# Designing an antibody against a Porticoccaceae cupin

The target was a cupin from a Porticoccaceae bacterium.

Target sequence: MQVINLNEKFNLFSEQWSPKIIATLNDHHFKVAKIQGEFVSHKHEDSDEAFIVLKGEMFIESPEQTIKIQEGEMCVVDKNTIHKPFALSECWIMLVELAGTVNTGDSNSANLESTAGSKI

Starting antibody Fv, numbered sequentially along each chain: VH: EVQLVESGGGLVQPGGSLRLSCATSGYPGDDQETHWVRQAPGKGLEWVASIDQDEFEINYNQRFKGRFTISLDKSKRTAYLQMNSLRAEDTAVYYCASKGNNSQRYWGQGTLVTVSS VL: DIQMTQSPSSLSASVGDRVTITCRASQSLNEPSPLLVHWYQQKPGKAPKVLISYAFLLESGVPSRFSGSGSGTDFTLTISSLQPEDFATYYCQHATITWNTFGQGTKVEIK

This is the structural model for those sequences.
Amino acid sequence: MQVINLNEKFNLFSEQWSPKIIATLNDHHFKVAKIQGEFVSHKHEDSDEAFIVLKGEMFIESPEQTIKIQEGEMCVVDKNTIHKPFALSECWIMLVELAGTVNTGDSNSANLESTAGSKI
Amino acid sequence: EVQLVESGGGLVQPGGSLRLSCATSGYPGDDQETHWVRQAPGKGLEWVASIDQDEFEINYNQRFKGRFTISLDKSKRTAYLQMNSLRAEDTAVYYCASKGNNSQRYWGQGTLVTVSS
Amino acid sequence: DIQMTQSPSSLSASVGDRVTITCRASQSLNEPSPLLVHWYQQKPGKAPKVLISYAFLLESGVPSRFSGSGSGTDFTLTISSLQPEDFATYYCQHATITWNTFGQGTKVEIK
Repeated sequence: MQVINLNEKFNLFSEQWSPKIIATLNDHHFKVAKIQGEFVSHKHEDSDEAFIVLKGEMFIESPEQTIKIQEGEMCVVDKNTIHKPFALSECWIMLVELAGTVNTGDSNSANLESTAGSKI
Repeated sequence: EVQLVESGGGLVQPGGSLRLSCATSGYPGDDQETHWVRQAPGKGLEWVASIDQDEFEINYNQRFKGRFTISLDKSKRTAYLQMNSLRAEDTAVYYCASKGNNSQRYWGQGTLVTVSS
Repeated sequence: DIQMTQSPSSLSASVGDRVTITCRASQSLNEPSPLLVHWYQQKPGKAPKVLISYAFLLESGVPSRFSGSGSGTDFTLTISSLQPEDFATYYCQHATITWNTFGQGTKVEIK
């Protein structure tokens, strides 16, 4: 087992909207990303997705509501829920989602890189 | 650079149909939503319809639902607005507008639709 | 559905004046939905250009004399020192995934 320093992992990249895999737990990946601006509305039919804000703040718009997630907060987006993440300034997040899912079949956006992401 | 080019406008008689096109370029896959917005002569902006690139959300201003249909051809990077049963009140410049990542918003130059006998 | 009402519908001002345009939502926008308000400038014969996104974010290339603010029902676009190139019509927009609406516009004329 090894300790993962999140700040060290964030210092390894500057790309936005490019999740990096930092750990695997059973069939799930822990990914970190830097986000700014608006992302495509998307959904995952078969899996939930967790957003954890580590620095800054983000928002998630759905047809029913828009929520704010501040530093130290998290939200789980249930499967089959259309949502649009956005951040007004650079926000550092962790994603937790199923490993090996390249299933952006609900979305084929080039900006939403493979869910497998790059390991760092 | 991002460019949006509308086409398909022109003169049409009441009751007629037109299909407008909005071709986009300069996005490496980040034209995430396409909107049609119209502006009648001397009037303000009016949202018509929107479609996201995966067609999860297709939304209409209820004033136009049933007469106007938005669609997308991803292989051509082109959105369409099919307008049926046109009326004189539909005379306007029709703009396409696009949203990309980072909240940037882009507009075309517009195409004029004139509905007149 | 939310409606946006702008005031004034037109105004005349001199170069150097401070200009304030307001936009009112027909019902209070719940936090954080006030961020879903945007401001556009449109010059005659041209497509609209976004100035302010998310109520207060200045778009790239837009002069710093433009600013936005607001919450609840009331949103404001301010031009701190009007310039000759600022005569135009200005629109506010409320935009969600499912609904979009524009204010009716404010025409700014230079005296």

Every structure here, and every verdict on whether binding rose, fell or held, came from computation rather than measurement.

## Around the target's K84, E38 and T66

Our first candidate combined heavy-chain E33Y, F56L and K99S with light-chain S33P. Heavy-chain E33 and K99 had formed salt bridges with the target's K84 and E38, respectively. Heavy-chain F56 had rested against target H42, K43 and I82, while light-chain S33 grazed target T66. Grafting these on greatly loosened the predicted grip. No reliable pose emerged; losing both salt bridges may have contributed.

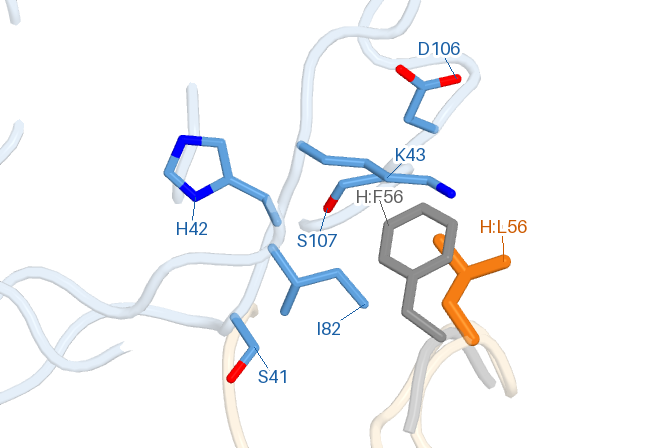
Heavy-chain F56L, overlaid on the earlier pose near target H42, K43 and I82, with the old side chain gray, the new orange and the target blue. In every panel, a dashed line is a polar contact in that particular model; only those that persist from model to model count as bonds in the text.

Next came light-chain V37I, at a position with no lasting target contact. It was predicted to come out about level with the current lead, still our starting design. Isoleucine stayed clear of the target too, and we left it behind.

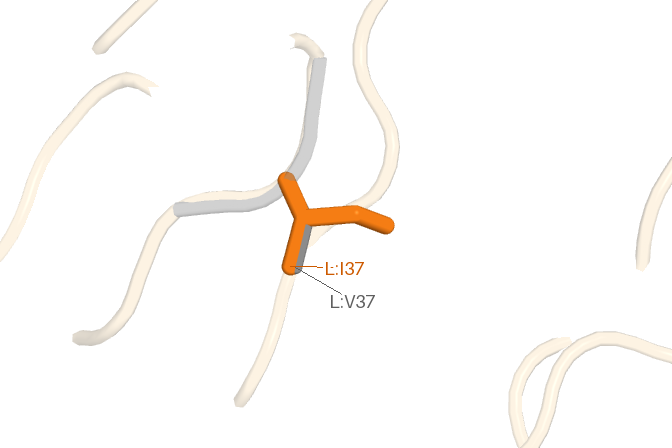
Light-chain V37I, with no target residue close enough to draw.

Then came heavy-chain D30G and D52N with light-chain P32Y and S33N. Heavy-chain D30 had no steady partner, and D52 brushed target S41. Light-chain P32 lay against target F59, T66 and I67, and light-chain S33 skimmed T66. The computed outcome was an improvement, and this became the current lead.

Heavy-chain N52 now hydrogen-bonded to the target's S41 backbone, and light-chain N33 to target T66. Light-chain Y32 kept the proline's partners and reached target K68. Longer reach and new hydrogen bonds plausibly helped, but we could not credit any one substitution.

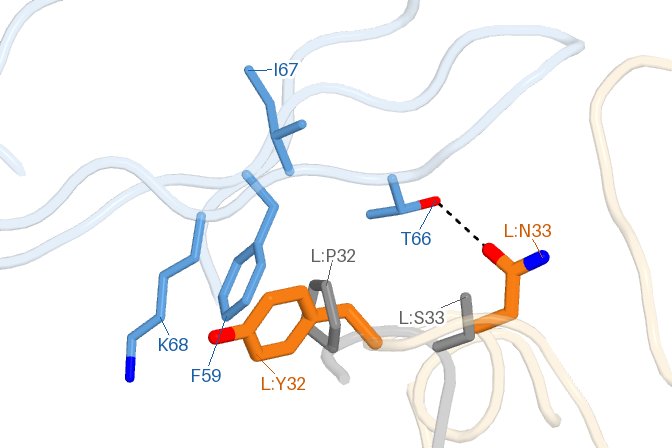
Light-chain P32Y and S33N beside target F59, T66, I67 and K68.

## The target's G37–V40 loop and nearby F86

Heavy-chain Q32Y replaced a glutamine that only grazed target V40. Grafting it onto the current lead left the predicted grip essentially unchanged. The larger ring made the same glancing contact, so we kept glutamine.

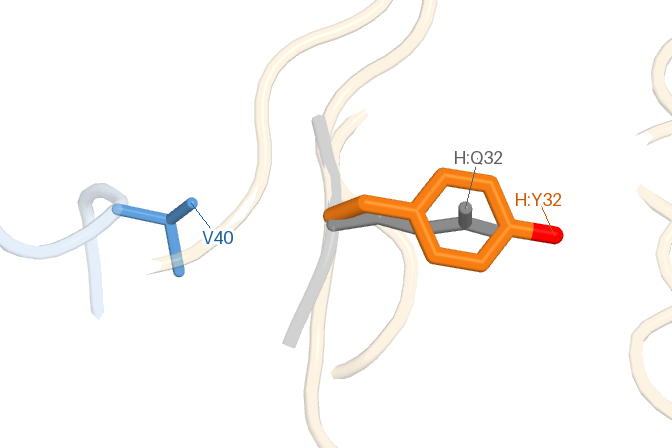
Heavy-chain Q32Y beside target V40.

Light-chain Y54L replaced a tyrosine that hydrogen-bonded to target E38 and pressed against E38, F86 and L88. It was predicted to come out ahead, and we carried it forward. Leucine gave up the hydrogen bond, but kept all three neighbors and added target G37. Light-chain L35 also reached target F86, although some contacts elsewhere disappeared. A compact, nonpolar side chain apparently fitted this partly hydrophobic patch better.

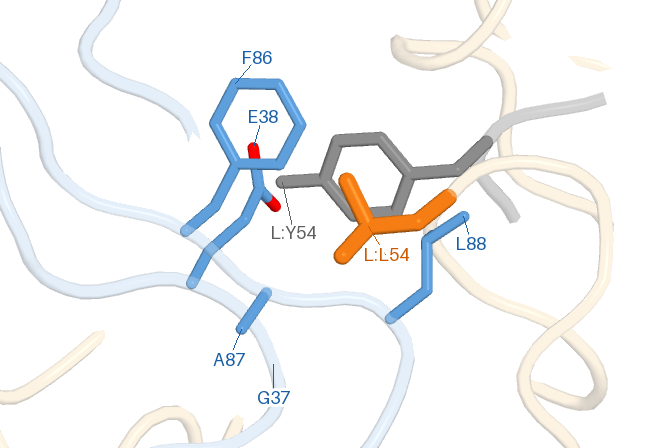
Light-chain Y54L among target G37, E38, F86 and L88.

We then made heavy-chain G29D, G30D and S103D with light-chain L35I. Neither glycine had a steady partner. Heavy-chain S103 touched target W17 and G37 and hydrogen-bonded to the E38 backbone; light-chain L35 met target F59 and F86. The computed outcome was a decline.

Light-chain I35 added target L88, but heavy-chain D103 put a negative charge beside target E38, and heavy-chain N52 lost its hydrogen bond. Repulsion was a plausible cause, though not an isolated one.

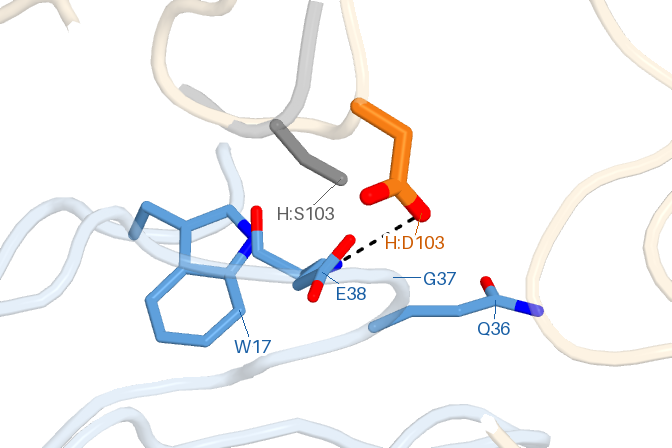
Heavy-chain S103D near target W17, G37 and E38.

Light-chain L54D replaced the leucine lying against target G37, E38, F86 and L88. Grafting it on sharply loosened the predicted grip, leaving no dependable pose. Aspartate probably sacrificed hydrophobic contact while repelling target E38.

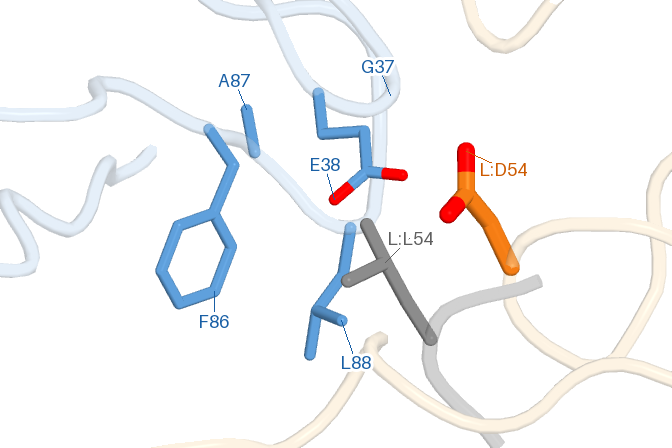
Light-chain L54D among target G37, E38, F86 and L88.

## The heavy-chain loops and the light-chain contacts

Heavy-chain G29F put a ring where glycine had made no lasting contact. It was predicted to come out roughly level with the current lead. Phenylalanine found no steady partner either, and was not retained.

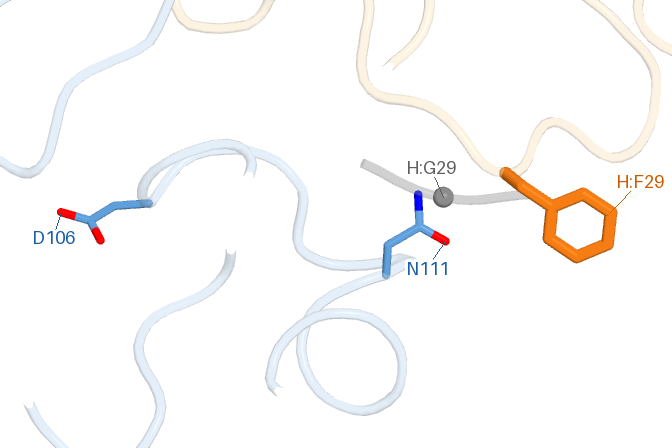
Heavy-chain G29F with target D106 and N111.

Another candidate combined heavy-chain D31Q and N52S with light-chain E31T and F56V. Heavy-chain D31 had rested on target V40, and heavy-chain N52 had bonded to the target's S41 backbone. Light-chain E31 and F56 had skimmed target T66 and L88, respectively. Computed binding declined.

Light-chain V56 settled against target L88, but both new heavy-chain residues made only faint contact. Serine may have been too short to preserve the hydrogen bond.

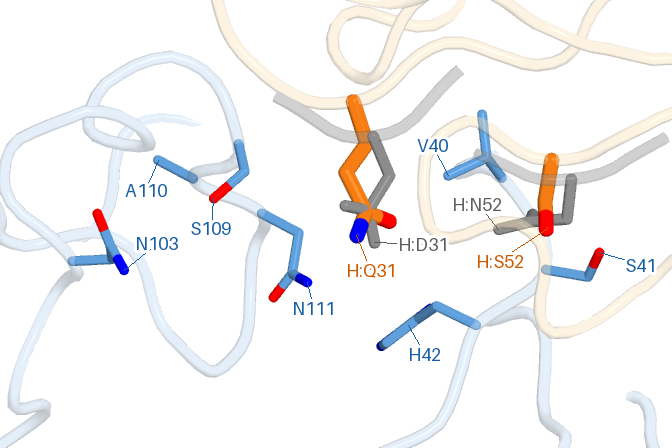
Heavy-chain D31Q and N52S near target V40, S41 and S109.

Next were heavy-chain N101V, N102Y and R105S with light-chain Y32T. Those heavy-chain residues had, respectively, leaned on target F39, brushed W17 and formed a salt bridge with E38. Light-chain Y32 had covered target F59 and T66 through K68. Grafting these on weakened the predicted grip severely, and no credible pose remained. The missing charge and the missing ring were both suspects.

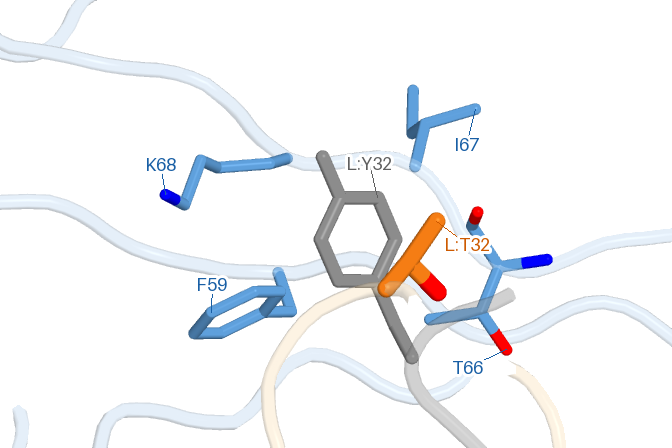
Light-chain Y32T, overlaid on the earlier pose beside target F59, T66, I67 and K68.

Light-chain L54Q offered a neutral, polar replacement for the leucine contacting target G37, E38, F86 and L88. It was predicted to fall far behind, without a trustworthy pose. Since glutamine carries no charge, repulsion alone seemed unlikely to explain the aspartate result; this patch probably needed a nonpolar partner.

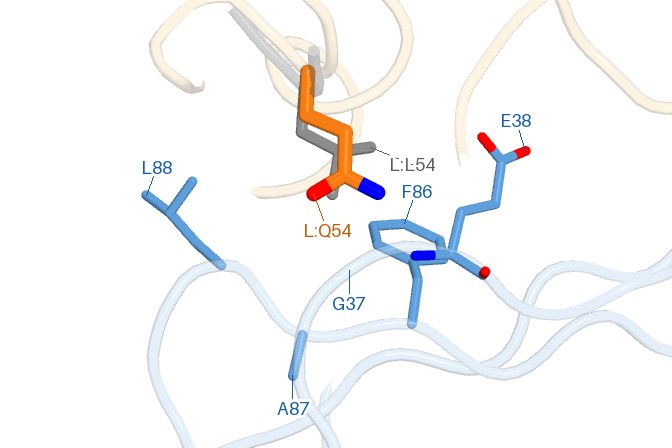
Light-chain L54Q among target G37, E38, F86 and L88.

We then made heavy-chain G100N, where glycine had just grazed target V40. The computed outcome was an improvement, and this became the current lead. Asparagine touched target E38 and V40 only lightly, while heavy-chain F56 traded target H42 and I82 for E45. These contacts did not clearly explain the gain.

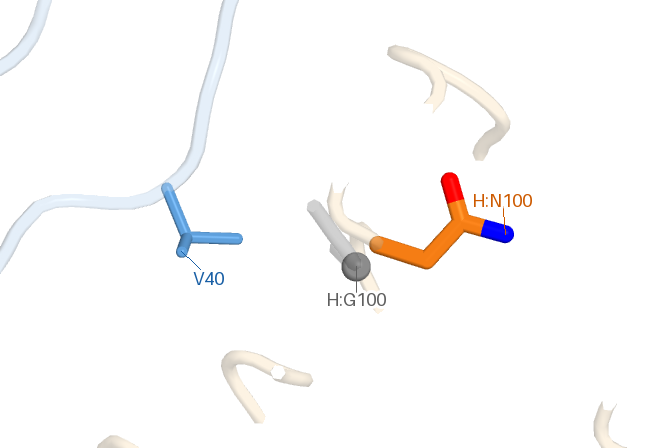
Heavy-chain G100N beside target V40.

## The light chain against the target's F86

Light-chain L36H replaced a leucine nestled against target E61 and F86. Grafting it onto the current lead greatly loosened the predicted grip. Histidine kept both neighbors and even hydrogen-bonded to target E61, though light-chain I97 lost target H83. Perhaps the new bond could not repay the cost of burying a polar ring.

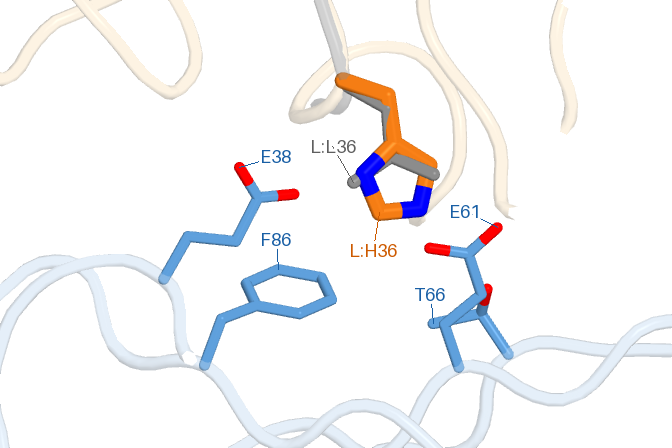
Light-chain L36H near target E61 and F86.

Light-chain L54Y restored the original tyrosine where leucine met target G37, E38, F86 and L88. It was predicted to come out far behind. The hydrogen bond to target E38 returned, but close contact with G37 and E38 went, and light-chain L35 lost target F86. Again, fit seemed to matter more than a hydrogen bond.

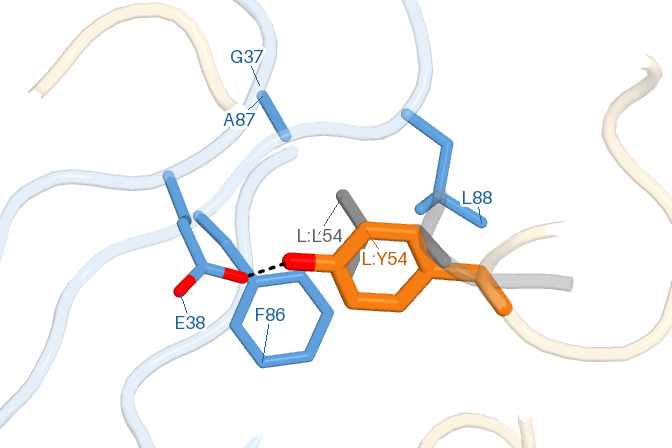
Light-chain L54Y among target G37, E38, F86 and L88.

## Across the target's F39–E45 stretch

We next combined heavy-chain Q32R, F56Y and S103I with light-chain L35I. Heavy-chain Q32 had brushed target V40, heavy-chain F56 had met target K43 and E45, and heavy-chain S103 had touched target G37 and bonded to the E38 backbone. Light-chain L35 had lain against target F59, F86 and L88. Computed binding declined steeply, with no reliable pose. Isoleucine could not supply serine's hydroxyl, one possible cause among several.

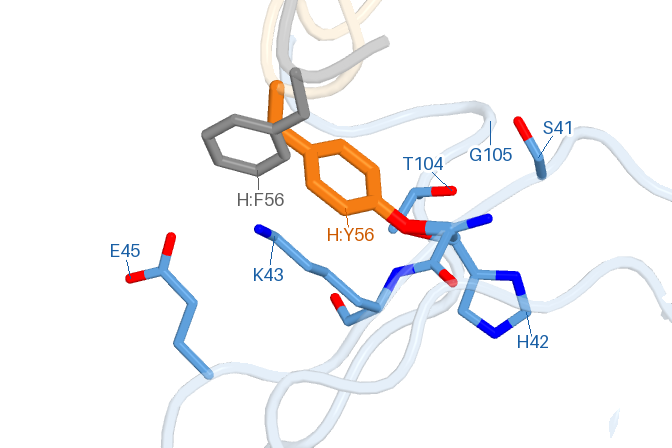
Heavy-chain F56Y near target K43 and E45.

Then came heavy-chain D31N and F56G with light-chain Y32D and L54Y. Heavy-chain D31 had hydrogen-bonded to target N108, and heavy-chain F56 had rested on target K43 and E45. Light-chain Y32 had covered target F59 and T66 through K68, and light-chain L54 the patch around target F86. Grafting these on drastically loosened the predicted grip, leaving no convincing pose. Light-chain L54Y had been costly alone, and removing two aromatic rings may have added to the damage.

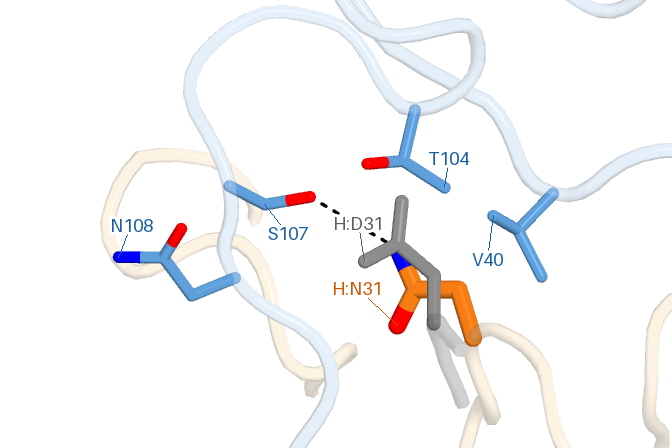
Heavy-chain D31N near target V40 and N108.

Heavy-chain N101P replaced an asparagine leaning on target F39. It was predicted to come out about level, so the current lead stood. Proline kept that contact and added target T104, suggesting that asparagine's amide was dispensable.

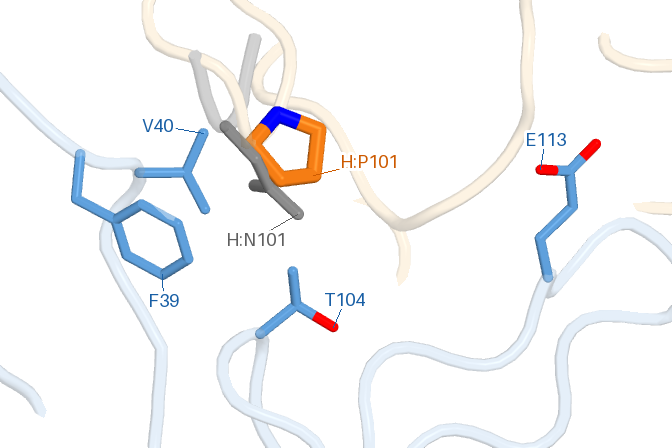
Heavy-chain N101P beside target F39 and T104.

## The whole interface

The best design carried heavy-chain D30G, D52N and G100N with light-chain P32Y, S33N and Y54L. It was predicted to bind far better than the start, with moderate confidence in the modelled interface.

Its sequence was: VH: EVQLVESGGGLVQPGGSLRLSCATSGYPGGDQETHWVRQAPGKGLEWVASINQDEFEINYNQRFKGRFTISLDKSKRTAYLQMNSLRAEDTAVYYCASKNNNSQRYWGQGTLVTVSS VL: DIQMTQSPSSLSASVGDRVTITCRASQSLNEYNPLLVHWYQQKPGKAPKVLISLAFLLESGVPSRFSGSGSGTDFTLTISSLQPEDFATYYCQHATITWNTFGQGTKVEIK

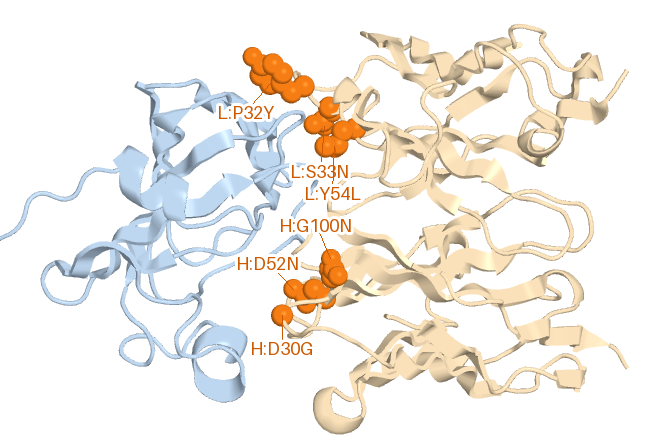
The whole complex, target pale blue and binder pale orange, with side chains that differ from the start as orange spheres.

So what did this target want? Most clearly, the predictions favored compact, nonpolar side chains against its F86 and L88 patch, with leucine at light-chain 54 and 36. Light-chain L35 joined that patch, and light-chain I97, never varied, lay across target E61–P63 and I82–K84. Light-chain Y32 and N33 supplied a ring and a hydrogen bond around target T66, though their support came only from combined substitutions.

On the heavy chain, the favored model paired positive K99 and R105 with target E38, and small, polar S103 with its backbone. Heavy-chain F56 laid a ring against target K43 and E45, while heavy-chain D31 hydrogen-bonded to target N108. Asparagine was preferred to glycine at heavy-chain 100, for unclear reasons.

The predictions argued against aspartate, glutamine or tyrosine at light-chain 54 and histidine at light-chain 36. More tentatively, they discouraged adding negative charge near target E38 or removing its salt bridges.